# Fitting a minibinder to a bacterial aminotransferase

The binder covers an extended stretch of backbone and the nonpolar and charged side chains around it on the target, a bacterial aminotransferase class I/II-fold pyridoxal phosphate-dependent enzyme. Every structure and every effect on binding described here is computed, not measured.

Target sequence: MARPTRILLADDVALPETLAIYESFSKKRELMIARTRAMGMHLDREPDGTFYCFVSLRDLPEPLTDGMAFFRAALEKKVICVPGRFFDVNPGQRRAPHWSRFRQYVRLSFGPEIAEVERGLDRLEAMIREA

Starting binder, 79 residues: QSFLERLEEVLEEFFKAAAENGDVPDMSSEDEMEAVMKAMENDSSASSKFRRILEEDSDAVVFFSESDIVALLRIMKNQ

Backbone model:
């Protein structure tokens, strides 16, 4: 038996607004997973309840394999993402300023409306194709 | 005024405010970064203003959340 989304919220959350918010994020999550993979990005872990994708750039054209370079190139296309190096919490790597486990990653949080998410993904796809 | 110029202005405003009020976090200070991020989350007006300026002033698609603002400030500080 499938469990409804209200179990995940754990109270009287059968309210239509709460379910609509969850369903909206589920559609955006599916779109993000499909589109980022189609562009050549990799998700080491599928997001199943989160509001972002943490994607590997390792197979993109250079210099887009570098998270900072990807971030700067995306800005030129009016897309703002977050380089993965800022999420490296491994203490042993704090003293290597040029090295990060997540140097070839970015995080894409999908809070915008789904039409805006699609526009952003279209811009990233064009950016990658033009590289 | 181009989108990149407006984005730089908005980020510089946040960088200046962060610098005037205290430390800007860096990669070597995870606890300091966490404290600033938590303060930004507790001050929703500053974070909301930052996001609203970016969305109102540009045709930008924003793939970051308010919890990412500290990381963006660090990018601007390293320019």
């Amino acid at each position: 038996m499938a469990r409804p989304t209200r179990i995940l919220l754990a109270d009287d959350v059968a309210l239509p607004e709460t379910l609509a918010i969850y369903e909206s994020f589920s559609k955006k999550r599916e779109l993000m997973i499909a589109r980022t993979r189609a562009m050549g990005m990799h998700l080491d872990r599928e997001p199943d309840g989160t509001f972002y994708c943490f994607v590997s750039l390792r197979d993109l054209p250079e210099p887009l394999t570098d998270g900072m370079a990807f971030f700067r190139a995306a800005l030129e296309k009016k897309v703002i993402c977050v380089p993965g190096r800022f999420f490296d919490v491994n203490p042993g790597q704090r003293r290597a300023p040029h090295w990060s486990r997540f140097r070839q990653y970015v995080r894409l949080s999908f809070g915008p409306e789904i039409a805006e998410v699609e526009r952003g993904l279209d811009r990233l796809e064009a950016m990658i194709r033009e590289a | 005024q181009s989108f990149l110029e407006r984005l730089e202005e908005v980020l510089e405003e946040f960088f200046k405010a962060a610098a005037e009020n205290g430390d800007v976090p860096d990669m070597s200070s995870e606890d300091e970064m966490e404290a600033v991020m938590k303060a930004m989350e507790n001050d929703s007006s500053a974070s909301s203003k930052f996001r609203r300026i970016l969305e109102e002033d540009s045709d930008a698609v924003v793939f970051f959340s308010e919890s990412d603002i500290v990381a963006l400030l660090r990018i601007m500080k390293n320019q």

At the start, binder loop residues V61 and F63 hydrogen-bond, backbone to backbone, with target K78, I80 and S109. Binder helix 4 lies across target F71, V82, P83 and F86, while helices 1 and 3 reach target I80. Each mutant is made from the best design so far, the incumbent.

## 1. Positions 27 and 37

The substitutions are M to A at position 27, in a loop, and M to R at position 37, in helix 2. Neither methionine steadily touches the target. Relative to the start, the pair makes the predicted interaction much stronger, and both are kept.

Neither new residue makes steady contact either, although binder R51 now meets target G111 and P112, and binder E55 nears the like-charged target E116. The benefit may be indirect; the contacts do not settle it.

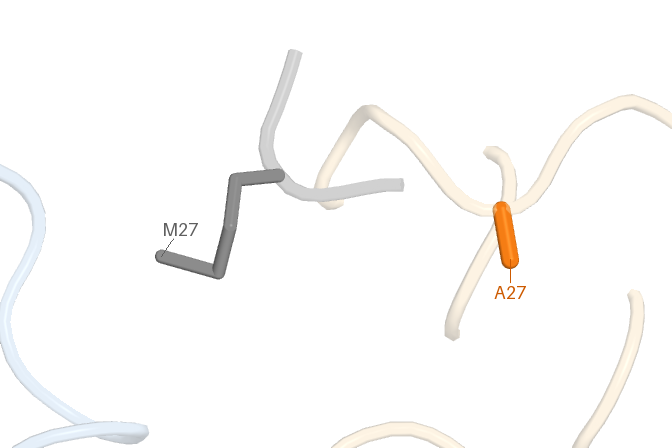
M to A at position 27, with the old binder laid onto the new pose, the old side chain gray and the new orange; target residues, elsewhere blue, are too distant to draw. Here and below, any dashes link polar atoms that lie close in one sampled model; the text counts only contacts that most of the models share.

## 2. Positions 63 and 65

The binder's loop takes F to L at position 63 and S to Y at position 65. F63 nestles among target V79, L108, V117 and G120, while S65 grazes target S109. The modelled grip is greatly loosened.

No reliable pose emerges, so the smaller leucine and bulkier tyrosine both remain suspects.

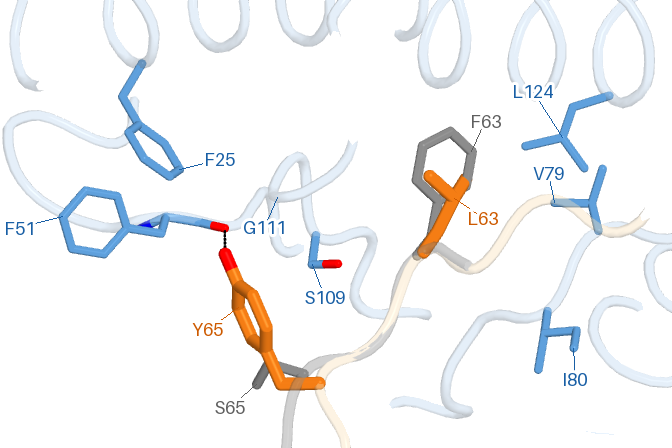
F to L at position 63 and S to Y at position 65, near target V79, I80 and S109.

## 3. Positions 75 and 77

Helix 4 takes I to A at position 75 and K to L at position 77. I75 touches target M68, F71, P83 and F86; K77 has no steady partner. This mutant probably binds far less strongly.

A75 loses target M68, and L77 finds nothing. Reduced burial or an exposed leucine could be responsible.

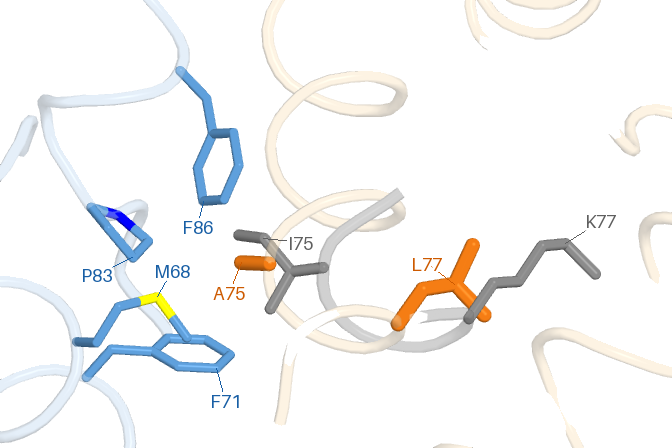
I to A at position 75 and K to L at position 77, with target M68, F71, P83 and F86.

## 4. Positions 3, 4 and 34

Here we have F to L at position 3, L to R at position 4 and E to R at position 34. In helix 1, F3 covers target L75, K78 and I80, and L4 meets target L75; E34, in helix 2, has no lasting contact. Predicted affinity stands far below the incumbent's.

L3 loses target I80, R4 only brushes target L75, and R34 stays unengaged. Thinner nonpolar cover is a plausible cause.

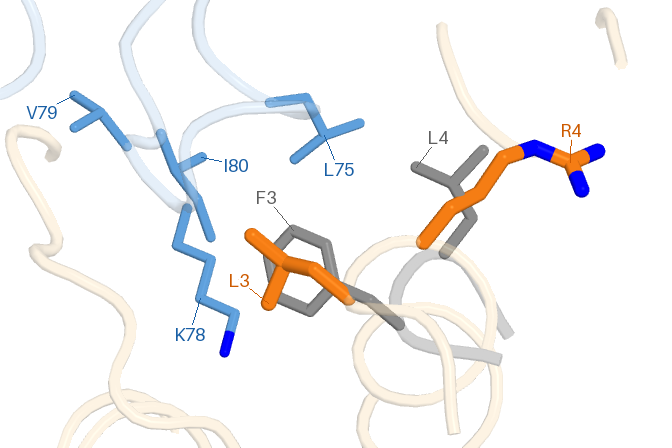
F to L at position 3 and L to R at position 4, beside target L75, K78 and I80.

## 5. Positions 3 and 63

F to L at position 3 and F to L at position 63 replace the rings lying against target I80 and L108, respectively. Should the binder carry both, its affinity is expected to fall.

L3 keeps its partners this time. L63 preserves the backbone hydrogen bonds, but its side chain reaches only target V79, suggesting an underfilled pocket.

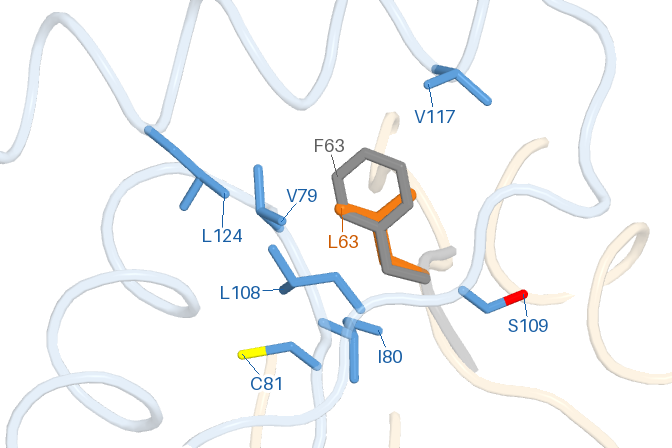
F to L at position 63, among target V79, L108 and V117.

## 6. Positions 72, 75 and 76

Helix 4 takes L to V at position 72, I to A at position 75 and M to V at position 76. L72 touches target F71, I75 spans the patch from target M68 to F86, and M76 has no steady contact. Together the substitutions make the computed interaction stronger, and this mutant becomes the incumbent.

V72 shifts to target V82, V76 takes over target F71, and A75 keeps all the isoleucine's partners. Binder D68 gains a hydrogen bond to target S109, and binder Q79 meets target R72. Smaller side chains may seat the helix better, and alanine at 75 is evidently acceptable in this company.

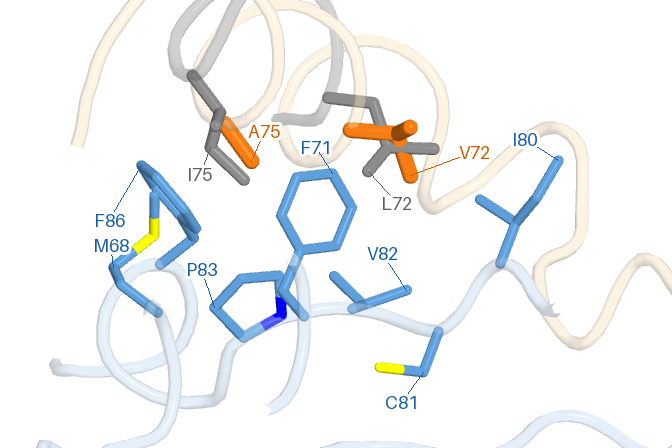
I to A at position 75 and L to V at position 72, with target F71, V82, P83 and F86.

## 7. Positions 77 and 79

The binder is altered by K to L at position 77, which lacks a steady partner, and Q to L at position 79, the terminal residue resting on target R72. Its predicted grip is loosened.

L79 adds target F71, but binder A75 loses target M68. As in mutant 3, L77 contacts nothing steadily, which casts suspicion on it.

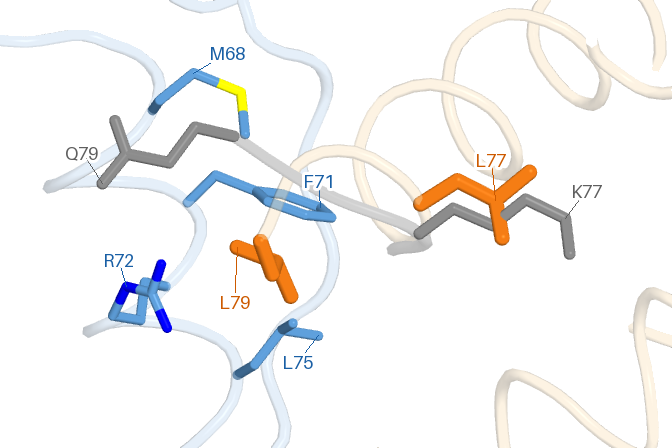
Q to L at position 79 and K to L at position 77 near target F71 and R72, with the old binder laid onto the new pose.

## 8. Positions 68 and 79

Next come D to Q at position 68 and Q to S at position 79. D68, in helix 4, touches target V82, salt-bridges to target R107 and hydrogen-bonds to target S109; Q79 leans on target R72. The mutant probably binds much less strongly.

It cannot be placed with confidence. Neutral glutamine cannot form the salt bridge, a likely cost, though the serine may contribute.

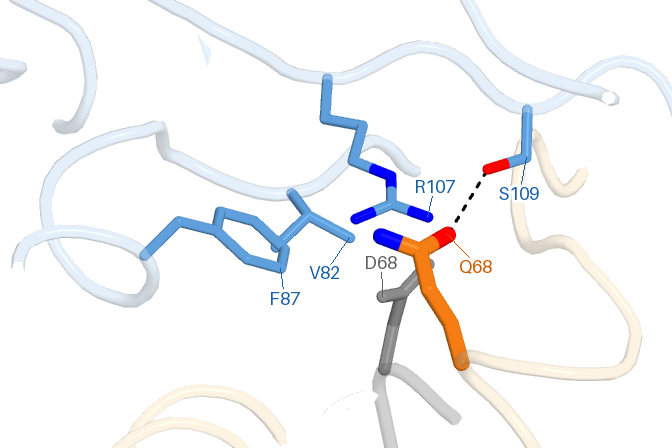
D to Q at position 68, with target V82, R107 and S109.

## 9. Positions 78 and 79

N to R at position 78 accompanies Q to L at position 79. N78, ending helix 4, skims target M68 and R85, and Q79 touches target R72. Computed affinity stands above the incumbent's, and both substitutions carry forward.

R78 lies against target F86, despite the nearby positive charge of target R85, and L79 covers target F71 and R72. Binder V72 also reaches F71. Wider cover of these aromatic rings probably helps. Since mutant 7 also has L79, the difference between them lies at 77 and 78.

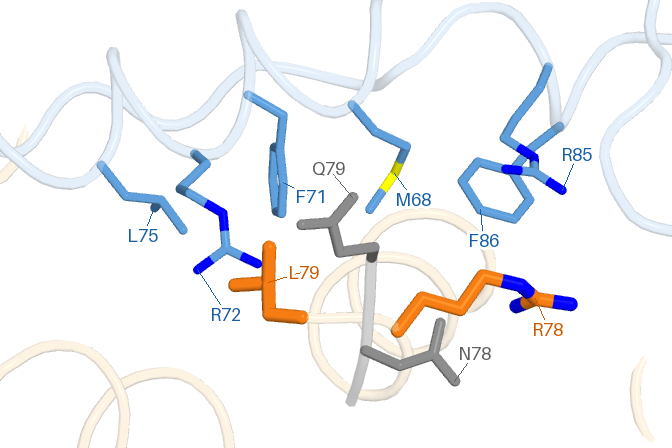
Q to L at position 79 and N to R at position 78 near target F71, R72, R85 and F86, with the old binder laid onto the new pose.

## 10. Positions 21 and 60

The substitutions are N to R at position 21, in helix 1 without steady contact, and A to L at position 60, a loop residue grazing target K78, I80, E116 and R123. With both, affinity is predicted to fall sharply.

R21 finds no partner. L60 presses against target K78 and I80, while binder F3 and L7 lose I80, so the leucine may crowd helix 1 aside.

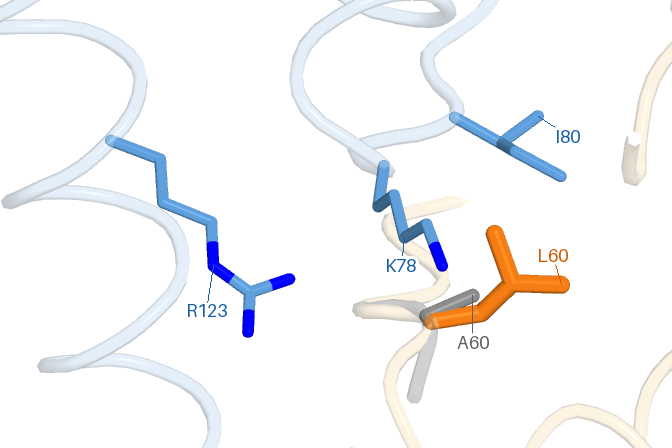
A to L at position 60, beside target K78, I80 and R123.

## 11. Positions 3 and 74

F to L at position 3 is paired with R to Y at position 74. F3 covers target L75, K78 and I80, and R74, in helix 4, lies on target F86. Relative to the incumbent, the modelled interaction is much weaker.

Y74 still meets F86, but L3 retains only target L75, and binder L7 loses target I80. Helix 1 again looks poorly seated, though the tyrosine may share the blame.

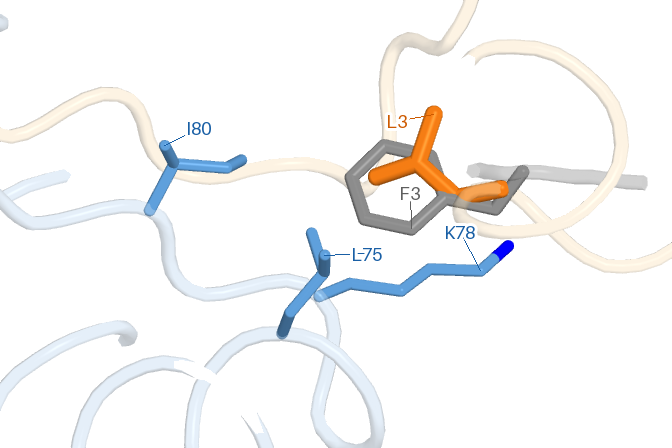
F to L at position 3, with target L75, K78 and I80.

## 12. Positions 51 and 76

The binder takes R to H at position 51, where helix 3 meets target G111 and P112, and V to W at position 76, which touches target F71. Its computed grip is greatly loosened.

H51 loses steady contact, W76 merely brushes target F71 and L75, and helix 1 sheds contacts too. The indole may be too bulky here.

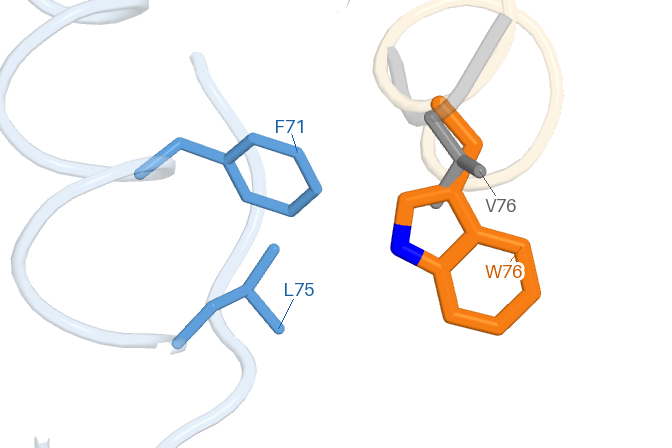
V to W at position 76, beside target F71 and L75.

## 13. Positions 28, 43 and 63

This mutant combines S to E at position 28, D to S at position 43 and F to L at position 63. Of these loop residues, only F63, in its pocket, steadily touches the target. The mutant probably binds about as strongly, and the incumbent stays.

E28 is unengaged, and L63 again loses target L108, V117 and G120. Binder S43 and M40 now reach target F25 and I21, respectively, perhaps compensating.

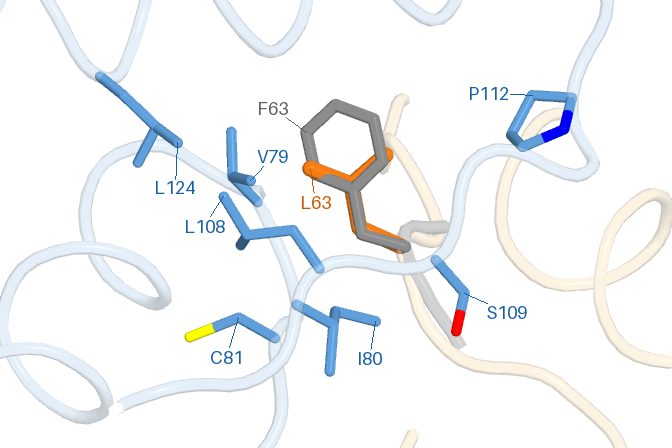
F to L at position 63, with target V79, I80, L108 and S109.

## 14. Positions 60, 63 and 67

A to L at position 60 and F to L at position 63 join S to E at position 67. A60 lightly touches target K78 and I80, F63 occupies its pocket, and S67, in helix 4, skims target R107. Expected affinity stands far below the incumbent's.

E67 gains a salt bridge to R107, but L63 loses pocket contacts, and L60 settles on target I80 as binder L7 leaves it. The new bridge apparently cannot offset those changes.

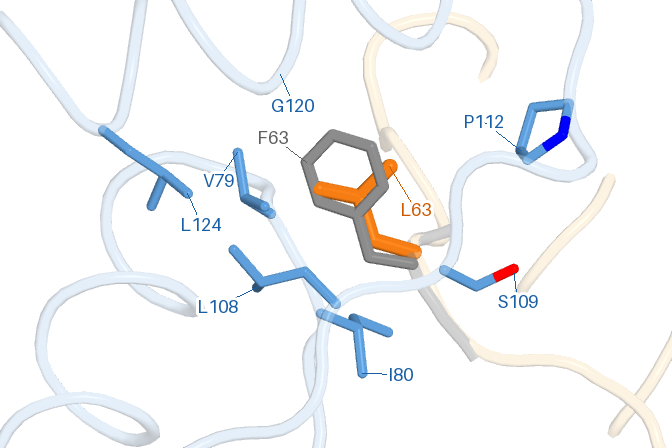
F to L at position 63, near target V79, L108 and G120.

## 15. Positions 75 and 78

Helix 4 takes A to V at position 75 and R to I at position 78. Both old residues touch target F86, and A75 also meets target M68, F71 and P83. Should the binder carry this pair, its predicted affinity falls steeply.

V75 keeps its partners, but I78 has none, and binder V72 and V76 lose target V82 and F71, respectively. Valine may lift the helix, or the arginine's contact may be missed.

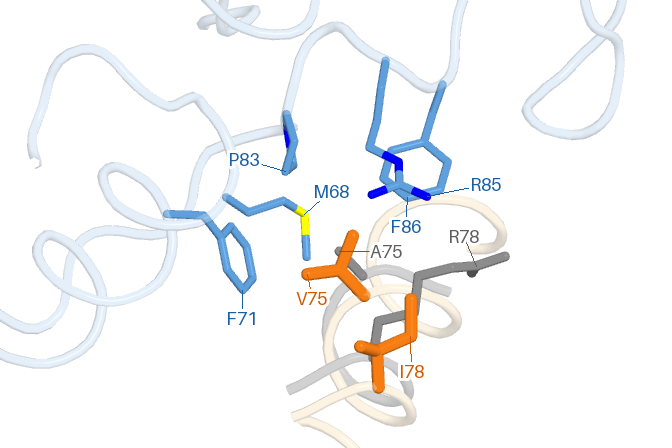
A to V at position 75 and R to I at position 78, with target F71, R85 and F86.

## 16. Positions 3 and 62

F to M at position 3 comes with V to L at position 62. F3 covers target L75, K78 and I80; V62, in the loop, grazes target I80, S109 and P112. The pair makes the predicted interaction weaker than the incumbent's.

M3 keeps the ring's partners and L62 settles against I80, while binder R51 leaves target G111 and P112. Flexible methionine may fit less snugly, but the contacts give no clear explanation.

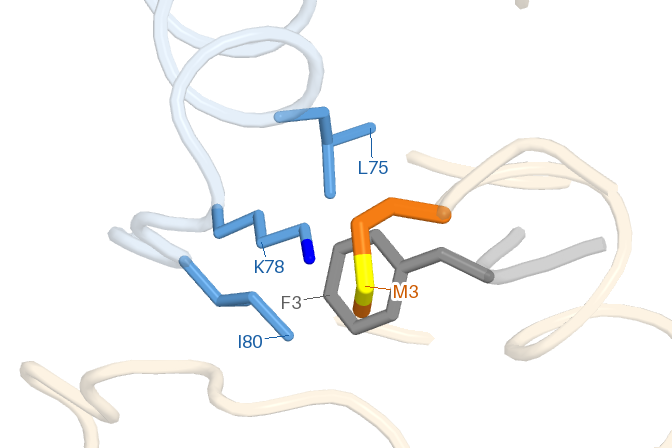
F to M at position 3, beside target L75, K78 and I80.

## 17. Positions 62 and 63

The loop is altered by V to M at position 62, in only glancing contact, and F to E at position 63, in the pocket lined by target V79, L108 and V117. The modelled grip is greatly loosened.

No dependable pose results. Burying a carboxylate among nonpolar side chains is costly and is the likeliest cause, although the methionine is not tested alone.

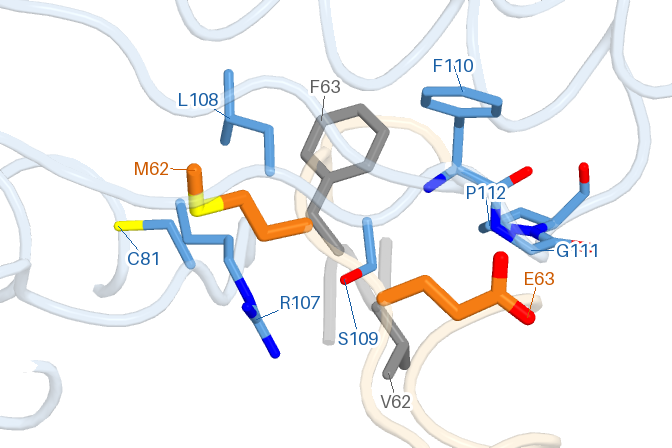
F to E at position 63 and V to M at position 62 near target L108, S109 and P112, with the mutant laid onto the earlier design's pose.

## 18. Positions 68 and 71

Helix 4 takes D to M at position 68, the partner of target R107 and S109, and A to S at position 71, which sits against target F86. This mutant probably binds far less strongly.

As in mutant 8, replacing the aspartate coincides with an uncertain pose. That implicates the salt bridge, though a hydroxyl against F86 may also hurt.

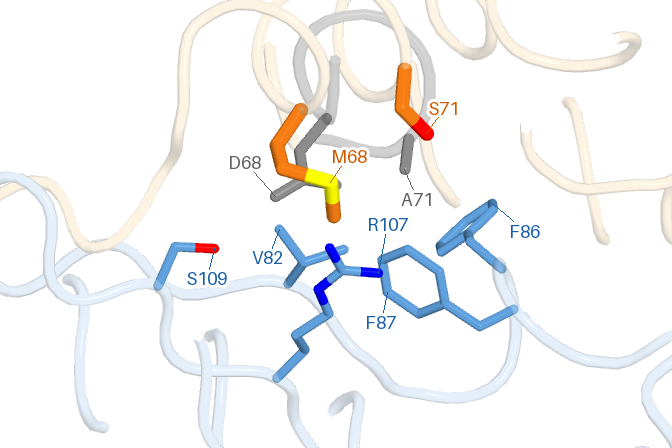
D to M at position 68 and A to S at position 71, with target F86, R107 and S109.

## What the target wants

The best design overall is mutant 9, predicted to bind far more strongly than the start. It carries the new residues A27, R37, V72, A75, V76, R78 and L79.

Final sequence: QSFLERLEEVLEEFFKAAAENGDVPDASSEDEMEAVRKAMENDSSASSKFRRILEEDSDAVVFFSESDIVAVLRAVKRL

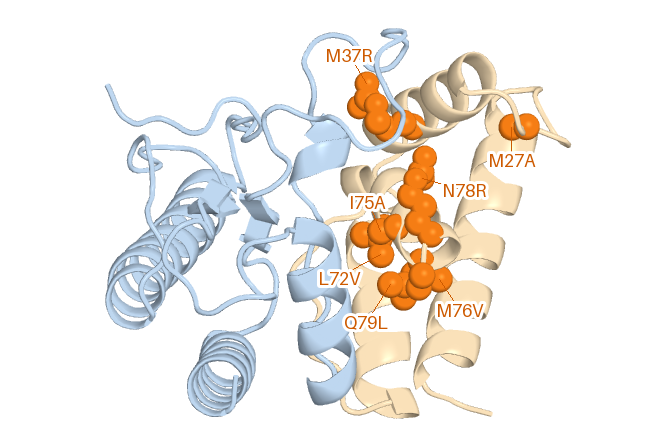
The final complex, with the target pale blue, the binder pale orange and side chains that differ from the start as orange spheres.

Because the substitutions come in groups, preferences at single positions are inferences. The predictions favor a binder loop whose positions 61 and 63 pair with the target backbone, with phenylalanine at 63 filling the nonpolar pocket; leucine there breaks even only alongside other changes. Binder acids flank this loop, D68 facing target R107 and the unvaried D59 facing target R119 and R123.

They also favor phenylalanine at binder position 3 over target L75 and I80, with a small residue at 60 leaving it room. Helix 4 does best with compact nonpolar side chains at 71, 72, 75 and 76, followed by arginine at 78 and leucine at 79, covering target F71 and F86. The binder's A27 and R37 are worth keeping as a pair despite making no steady contact.

The predictions argue against a negative charge at binder position 63, loss of the acid at 68, large side chains at 60 or 76, and leucine at 77.